# Designing a minibinder against GrpE

Our target is the nucleotide exchange factor GrpE from Bacillota.

Target sequence: MKMNKRIQYRQMENLLKKMNEKIDSQNRKIESQSEILQEFIGLLNAKQREGEDFEKFLRELALWREDVASYLTANEQEEQSHLIFKRLDSIFEEMGVKIHITKENSAFDSKIHEVIDIVETEEEEKHARIAKSIRNGYEYHGKILLKEMVAGYKYTGGD

Starting binder: MDEFREAFSELGDDFPADAGDQLIDLIFRAALLGRIPSELRQELVAIAALFYAVSRRRRRRRRRRRR

Predicted starting complex, target first:
């Protein structure tokens, strides 16, 4: 009985030693895999940032275009720049940007429109419909870069 | 392009002085991203050059008026 215990202790010690060696080997493998995964996550984050930076560029170019257009409209000089904006809008479309200019009496959609002005109307059927487009909307790959700014109709009852 | 320059020469003193500089800065960012076709970038540069020339002429007229 005691001799069997001494042999069992040595066998147990050898098994534990082998288990520890295997655990150490697995830990080193886990560490290496973790390092590779961290590098891959870093590459994915860099690619995502490049996409976000391009969207930011597109948004800023659209803002620039609208700021200049607003200045020219305010100074009654919009016609002098028509060709340049036509070409710039063409460039937006070639880059995959969809330009939103909503026609009068269209339905309001809070996902793509922002109401910044009110036009009173005596026609009840126009209430809450779009009266005019004030600033173009811009969309890139299904994402709204800039909401279109619009004026909305408000029915006043005619009195 | 000459009709375009003529139209811009008639703009008042209130034209944004930095419009061309702003567009050039945006084009530089696009060049760093490498995602705009060269032909489209060249067209943006041509547009920027027109606004830049107008912006510079207005700054120079303002300096002479301050004398």
């Amino acid at each position: 009985m005691k001799m069997n215990k001494r042999i069992q202790y040595r066998q147990m010690e050898n098994l534990l030693k082998k288990m520890n060696e295997k655990i150490d080997s697995q830990n080193r493998k886990i560490e290496s895999q973790s390092e590779i995964l961290q590098e891959f996550i870093g590459l994915l984050n860099a690619k995502q940032r490049e996409g976000e930076d391009f969207e930011k560029f597109l948004r800023e170019l659209a803002l620039w275009r609208e700021d200049v257009a607003s200045y020219l409209t305010a100074n009654e000089q919009e016609e002098q720049s028509h060709l340049i904006f036509k070409r710039l809008d063409s460039i937006f479309e070639e880059m995959g940007v969809k330009i939103h200019i909503t026609k009068e009496n269209s339905a309001f959609d809070s996902k793509i429109h922002e109401v910044i002005d009110i036009v009173e109307t005596e026609e009840e059927e126009k209430h809450a419909r779009i009266a005019k487009s004030i600033r173009n909307g811009y969309e890139y790959h299904g994402k709204i870069l800039l909401k279109e700014m619009v004026a909305g109709y408000k029915y006043t009852g005619g009195d | 392009m000459d009709e375009f320059r003529e139209a811009f020469s008639e703009l008042g003193d209130d034209f944004p002085a930095d419009a061309g500089d702003q567009l050039i800065d945006l084009i530089f960012r696009a060049a760093l991203l490498g995602r705009i076709p060269s032909e489209l970038r060249q067209e943006l540069v041509a547009i920027a050059a027109l606004f830049y020339a107008v912006s510079r002429r207005r700054r120079r007229r303002r300096r002479r008026r301050r004398r």

Every structure and effect here is computed rather than measured, with outcomes drawn from comparing predicted interfaces.

## Q22R, L26I and R35L

We begin with three binder mutations, Q22R, L26I and R35L, and predicted affinity rises sharply. In the first helix, R22 keeps glutamine's packing against the target's W64 and adds a salt bridge to its D67. I26 still touches the target's F57 and E60, but trades L61 for W64. In the loop, R35 meets only the target's F54, whereas L35 also covers D53.

The pose shifts too, bringing the binder's I47 against the target's L88. The new charge pair and hydrophobic packing plausibly both help, though we cannot divide the credit. This candidate becomes the template, the best design so far, on which we make the next mutations.

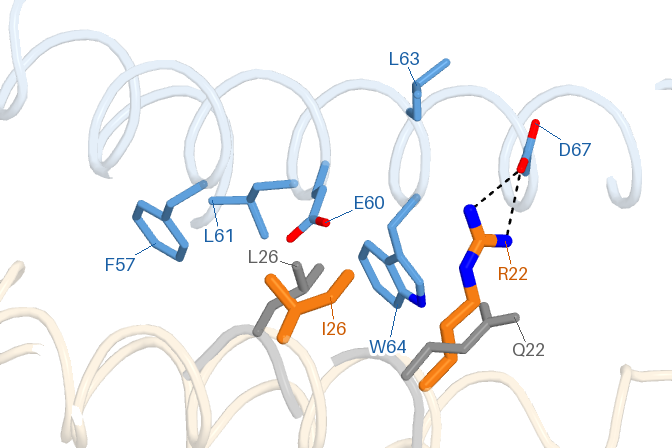
L26I and Q22R near the target's F57, E60, W64 and D67, with old side chains gray, new ones orange and target residues blue. Dashes in these pictures mark polar contacts in a single prediction; a bond that most other predictions lack is treated as absent in the text.

## F4A and R29S

Together, F4A and R29S are predicted to destabilize the complex greatly. In the template's first helix, F4 rests on the target's I84, and R29 forms a salt bridge with its E60. Alanine removes the ring and serine the charge, so either loss could matter. The candidate cannot be placed reliably on GrpE, leaving us no new contacts to inspect.

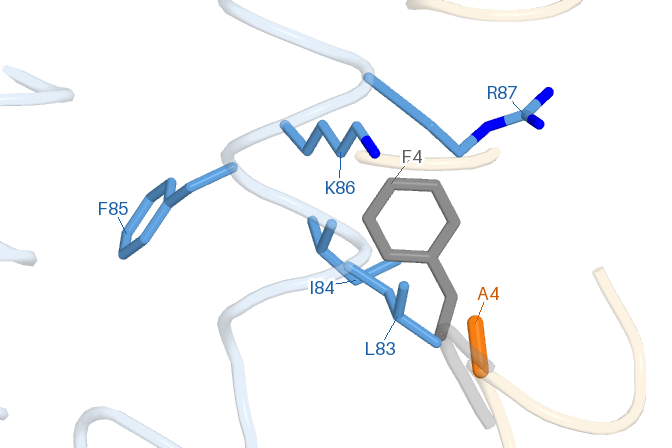
F4A beside the target's L83, I84 and R87.

## F15W and R29I

With F15W and R29I, we expect a much weaker binder, and its position is uncertain. The template's F15, in the first helix, nestles against the target's V68, Y71 and L72, with a backbone hydrogen bond to Y71. Tryptophan may be too bulky there, while isoleucine cannot replace R29's salt bridge to the target's E60.

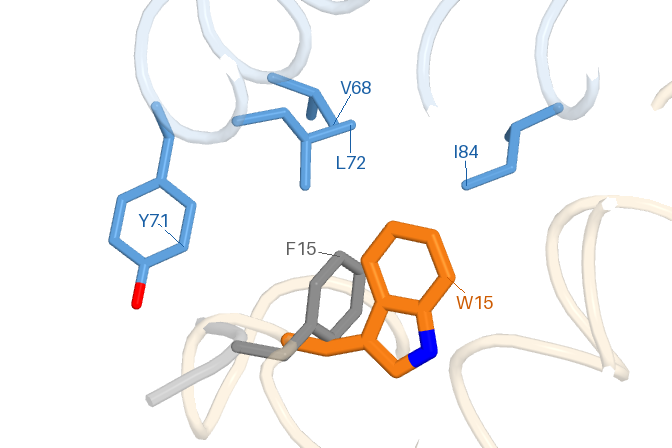
F15W, laid onto the template's pose, by the target's V68, Y71 and L72.

## E43P and F51M

Moving to the second helix, E43P and F51M make predicted affinity fall steeply, with no dependable pose. The template's E43 touches the target's I91 but sits near its similarly charged E94. Proline removes that repulsion, yet may distort the helix. Meanwhile, flexible methionine replaces a ring that lies against the target's W64, V68 and I84.

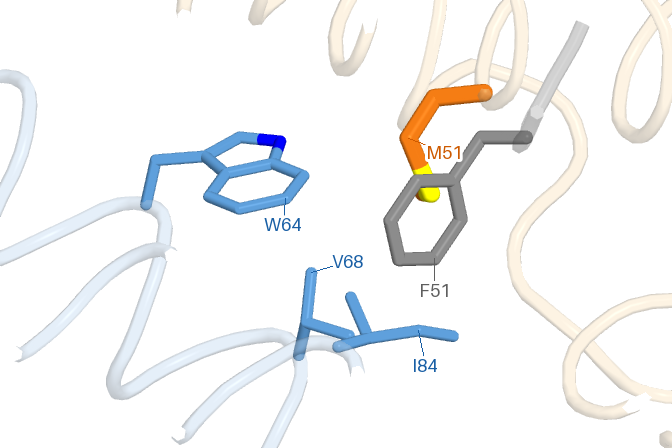
F51M among the target's W64, V68 and I84.

## E3M, D14T and R22Y

The candidate carrying E3M, D14T and R22Y is far less likely to bind, by the model, and its placement is unresolved. Two salt bridges become impossible: binder E3 to target K86, and binder R22 to target D67. That seems a likely cost. D14 has a backbone hydrogen bond with the target's Y71, and we cannot tell whether threonine keeps it.

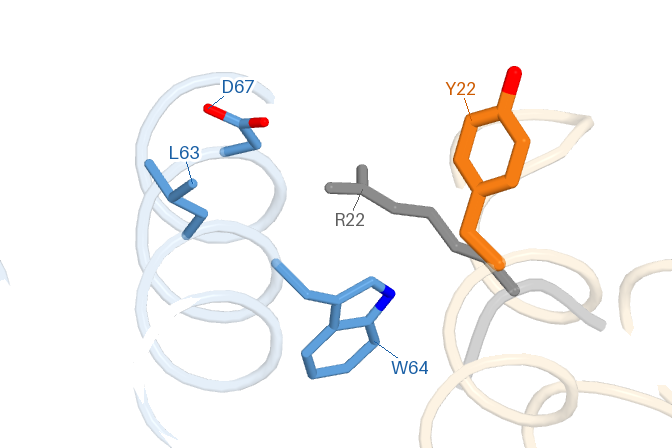
R22Y next to the target's L63, W64 and D67.

## F4M and I26V

Next come F4M and I26V, which are predicted to diminish binding severely. Both stay hydrophobic, yet no convincing arrangement emerges. Methionine lacks the ring that F4 sets against the target's I84, and valine is one carbon short of the isoleucine touching its F57, E60 and W64. Shape, we might infer, matters as well as greasiness.

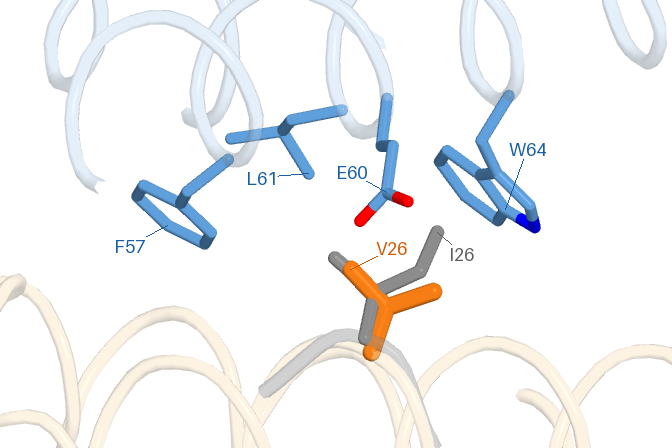
I26V, overlaid on the template's pose, near the target's F57, E60 and W64.

## I47D and F51M

Pairing I47D with F51M brings a large drop in predicted affinity and leaves the pose in doubt. The template's I47 leans on the target's L88, and burying aspartate's charge against leucine would probably be costly. F51's aromatic packing goes too. F51M has now appeared in two unfavorable candidates, but never alone.

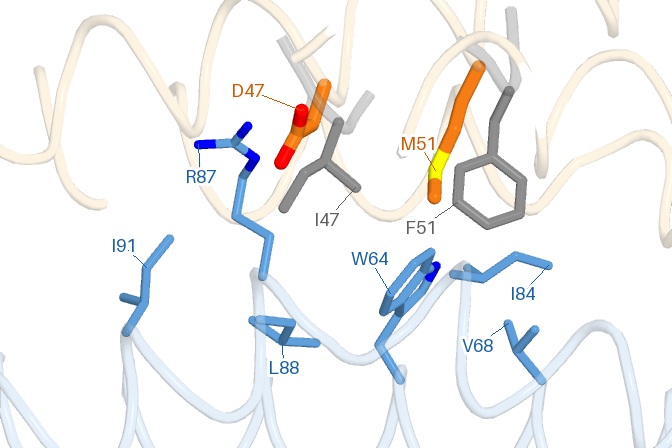
I47D and F51M facing the target's W64, V68, I84 and L88.

## R22K and A30S

R22K and A30S give what is expected to be a far weaker binder. Lysine keeps the positive charge, yet loses the salt bridge to the target's D67 and only grazes its W64. Arginine's reach and flat guanidinium group may suit that pair better. S30 retains alanine's contact with the target's F57, though a hydroxyl beside this ring could carry its own penalty.

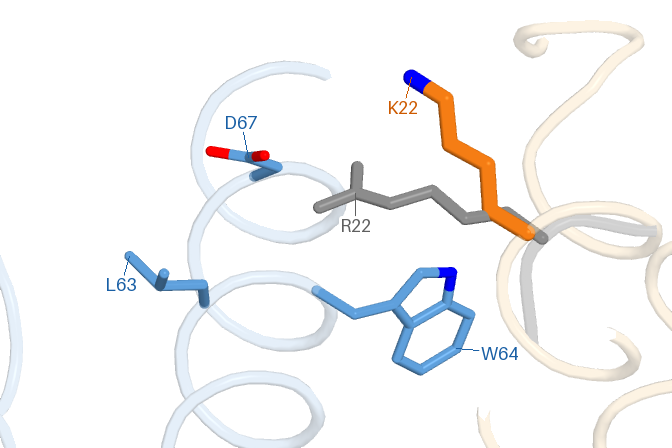
R22K alongside the target's W64 and D67.

## F4A, D14R and I26L

Combining F4A, D14R and I26L is predicted to destabilize the complex heavily, and no trustworthy pose results. Alanine again removes the ring facing the target's I84, and arginine reverses the charge beside its Y71. Position 26 returns to leucine, which in the starting design touches the target's L61 rather than W64. Any of the three could contribute.

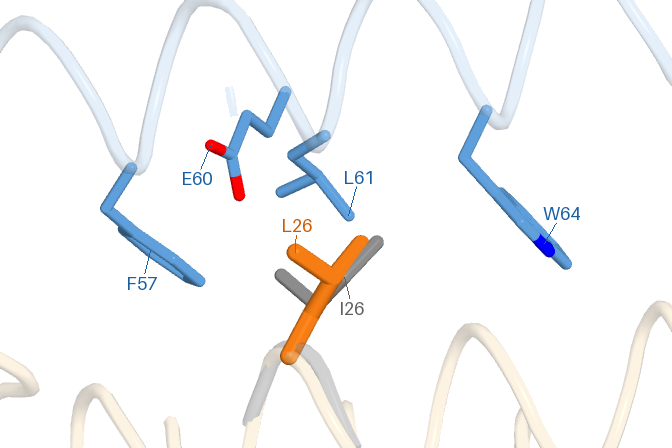
I26L with the target's F57, E60, L61 and W64.

## E43V and I47T

Predicted affinity plunges with E43V and I47T, and the binder finds no settled position. Valine removes the negative charge near the target's E94, while threonine brings a hydroxyl to the site facing its L88. Both are rather poor helix formers, so a less stable helix or weaker hydrophobic packing may outweigh any electrostatic relief.

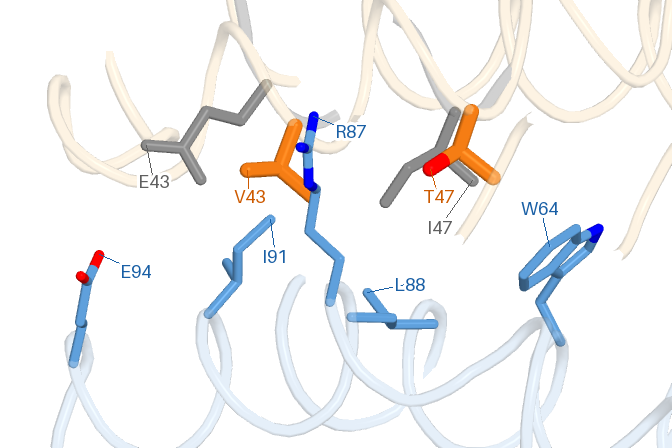
E43V and I47T, superposed on the template's pose, near the target's L88, I91 and E94.

## R22K, L35Y and E43D

By the model, R22K, L35Y and E43D make binding much less likely, with no reliable contacts to read. We have already seen lysine give up the bridge to the target's D67. Tyrosine may crowd the loop where L35 meets the target's D53 and F54, and aspartate shortens the side chain touching its I91 while keeping the charge near E94.

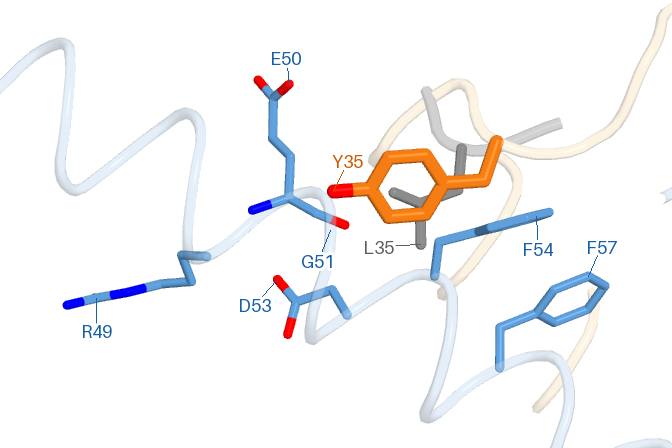
L35Y beside the target's D53, F54 and F57.

## E3D and L44M

With E3D and L44M, predicted affinity is essentially unchanged. D3 loses the salt bridge to the target's K86. In the second helix, M44 keeps leucine's contact with the target's I91 and also reaches F57. Elsewhere, binder P37 gains target M95, while binder L33 and I36 let go of D53 and F57, respectively. These changes may cancel or simply matter little, and we keep the template.

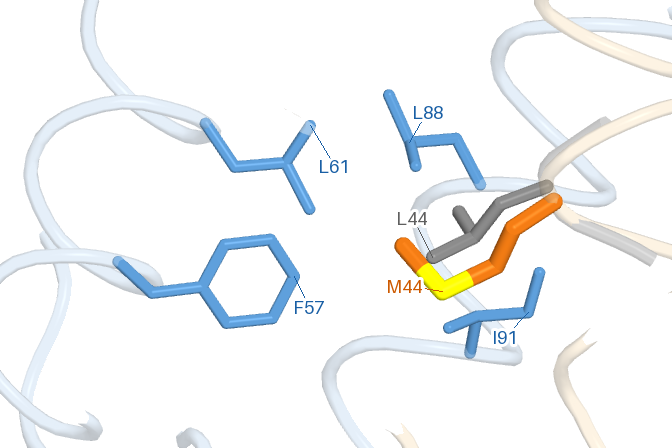
L44M among the target's F57, L61, L88 and I91.

## I36K and L40F

I36K and L40F are predicted to diminish binding drastically, leaving the pose undetermined. In the template, the loop's I36 lies against the target's F57, and the second helix's L40 against its M95. Lysine puts a charge into a hydrophobic contact, and rigid phenylalanine may not fit where leucine does.

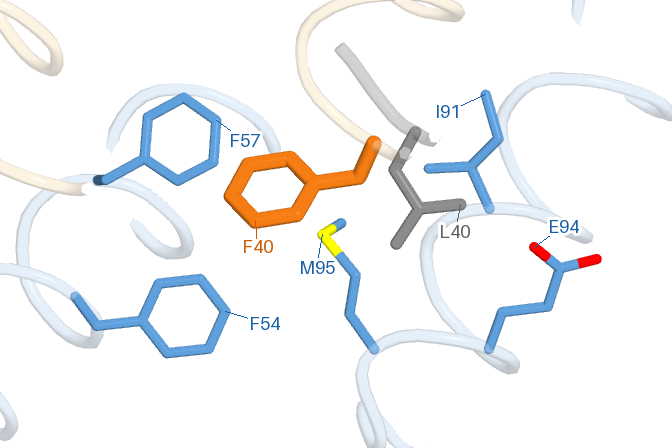
L40F near the target's F57, I91 and M95.

## E10Y, D14I and L40W

Now take E10Y, D14I and L40W: this candidate is expected to be a much weaker binder. Y10, like the glutamate, just brushes the target's Q77 and Q80. I14 exchanges the backbone hydrogen bond with the target's Y71 for contact with N75. W40 spreads beyond the target's M95 onto I91 and E94.

Binder L11 and P16 also gain target Q80 and V68, but binder L33 and I36 lose D53 and F57. The contacts do not clearly explain so large a fall, and added packing evidently guarantees nothing.

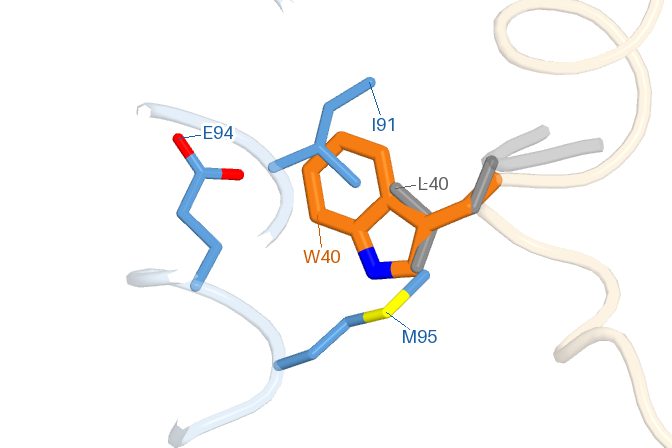
L40W against the target's I91, E94 and M95.

## G12V and R58K

G12V and R58K are predicted to stabilize the complex. In the first helix, glycine hardly reaches the target's Q77, whereas valine packs against it and makes a backbone hydrogen bond. Position 58, in the second helix, has no lasting target contact with either side chain.

Binder L11 gains target L72, and binder E43 is no longer close to target E94, although binder L33 and F51 lose D53 and V68. V12 looks the likelier contributor, but it is not tested alone. Both mutations enter the template.

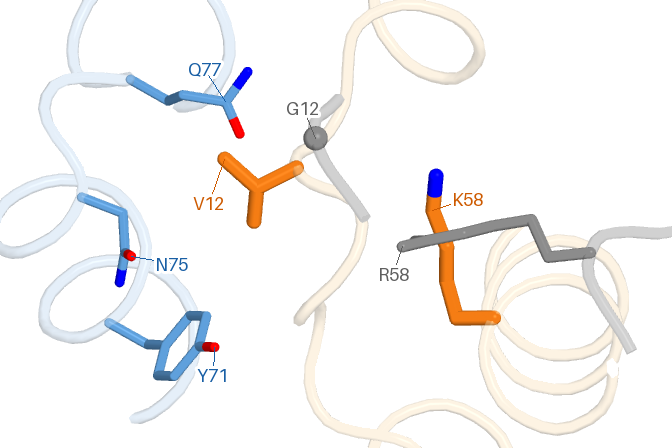
G12V and R58K, shown with the target's Y71, N75 and Q77.

## V12I, L35E and F51Y

On adding V12I, L35E and F51Y, predicted affinity falls a long way, and no clear pose survives. Glutamate at 35 could repel the target's D53, which leucine touches along with F54. Tyrosine adds a hydroxyl where F51 now meets the target's hydrophobic W64, I84 and F85. Isoleucine enlarges the side chain at the target's Q77, with unknown effect.

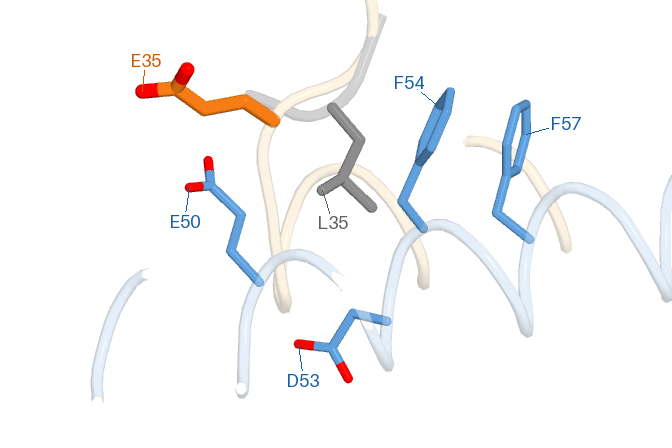
L35E by the target's E50, D53 and F54.

## P16Y and L50W

The pair P16Y and L50W is predicted to boost binding. In the first helix, P16 touches the target's Y71; tyrosine instead rests on L72 and hydrogen bonds to Q77. In the second, L50 has no steady partner, but tryptophan covers the target's Q80, S81 and I84. Both rings plausibly help by reaching surface the smaller residues miss.

The pose shifts: binder F15 and L33 regain target Y71 and D53, and binder E43 again approaches E94. Binder F4 leaves the target's I84 and R87, and A7 leaves its L83. We carry both mutations forward.

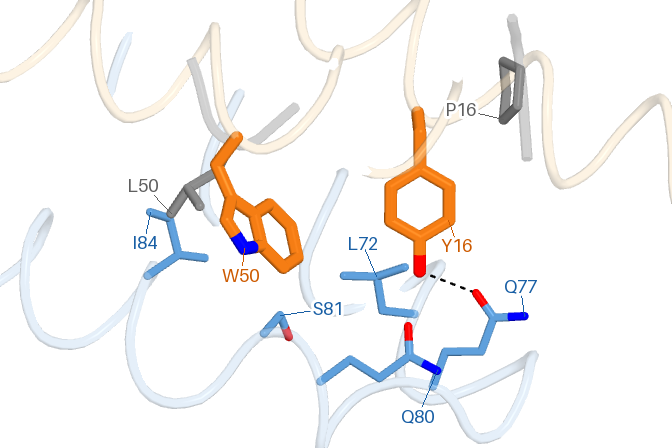
P16Y and L50W near the target's L72, Q77, Q80, S81 and I84, with the old binder laid onto the new pose.

## V12S, I26F and L44N

With V12S, I26F and L44N, the model makes binding far less likely and offers no credible placement. V12 now only skims the target's Y71, N75 and Q77, so serine may matter least. Phenylalanine could overfill I26's space against the target's F57, E60 and W64, and polar asparagine seems a poor substitute for L44 against its I91.

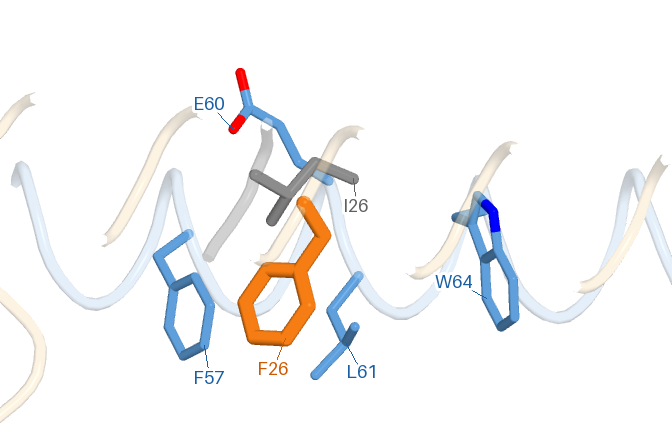
I26F, placed on the template's pose, among the target's F57, E60 and W64.

## What GrpE wants from a binder

The best design overall carries G12V, P16Y, Q22R, L26I, R35L, L50W and R58K. Its interface is confidently modelled, and it is expected to be a far stronger binder than the start.

Final binder: MDEFREAFSELVDDFYADAGDRLIDIIFRAALLGLIPSELRQELVAIAAWFYAVSRRKRRRRRRRRR

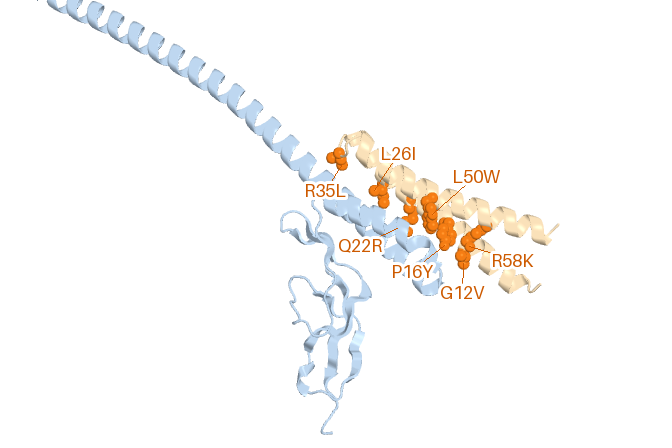
The whole final complex, with the target pale blue, the binder pale orange and mutated side chains as orange spheres.

The predictions favor a closely fitted hydrophobic face. Aliphatic binder residues at 23, 26, 30, 35 and 36 cover the target's F54, F57 and W64, while those at 40, 44 and 47 meet its I84, L88, I91 and M95. Methionine appears tolerated at 44. Aromatic residues at 15, 16, 50 and 51 engage the target from W64 to I84, and arginines at 22 and 29 pair with its D67 and E60.

They disfavor losing those arginines, placing charged or polar groups on the hydrophobic face, putting proline at 43, and resizing well-packed residues such as I26 or L40. Because these mutations always arrive in groups, each preference for a single position remains an inference.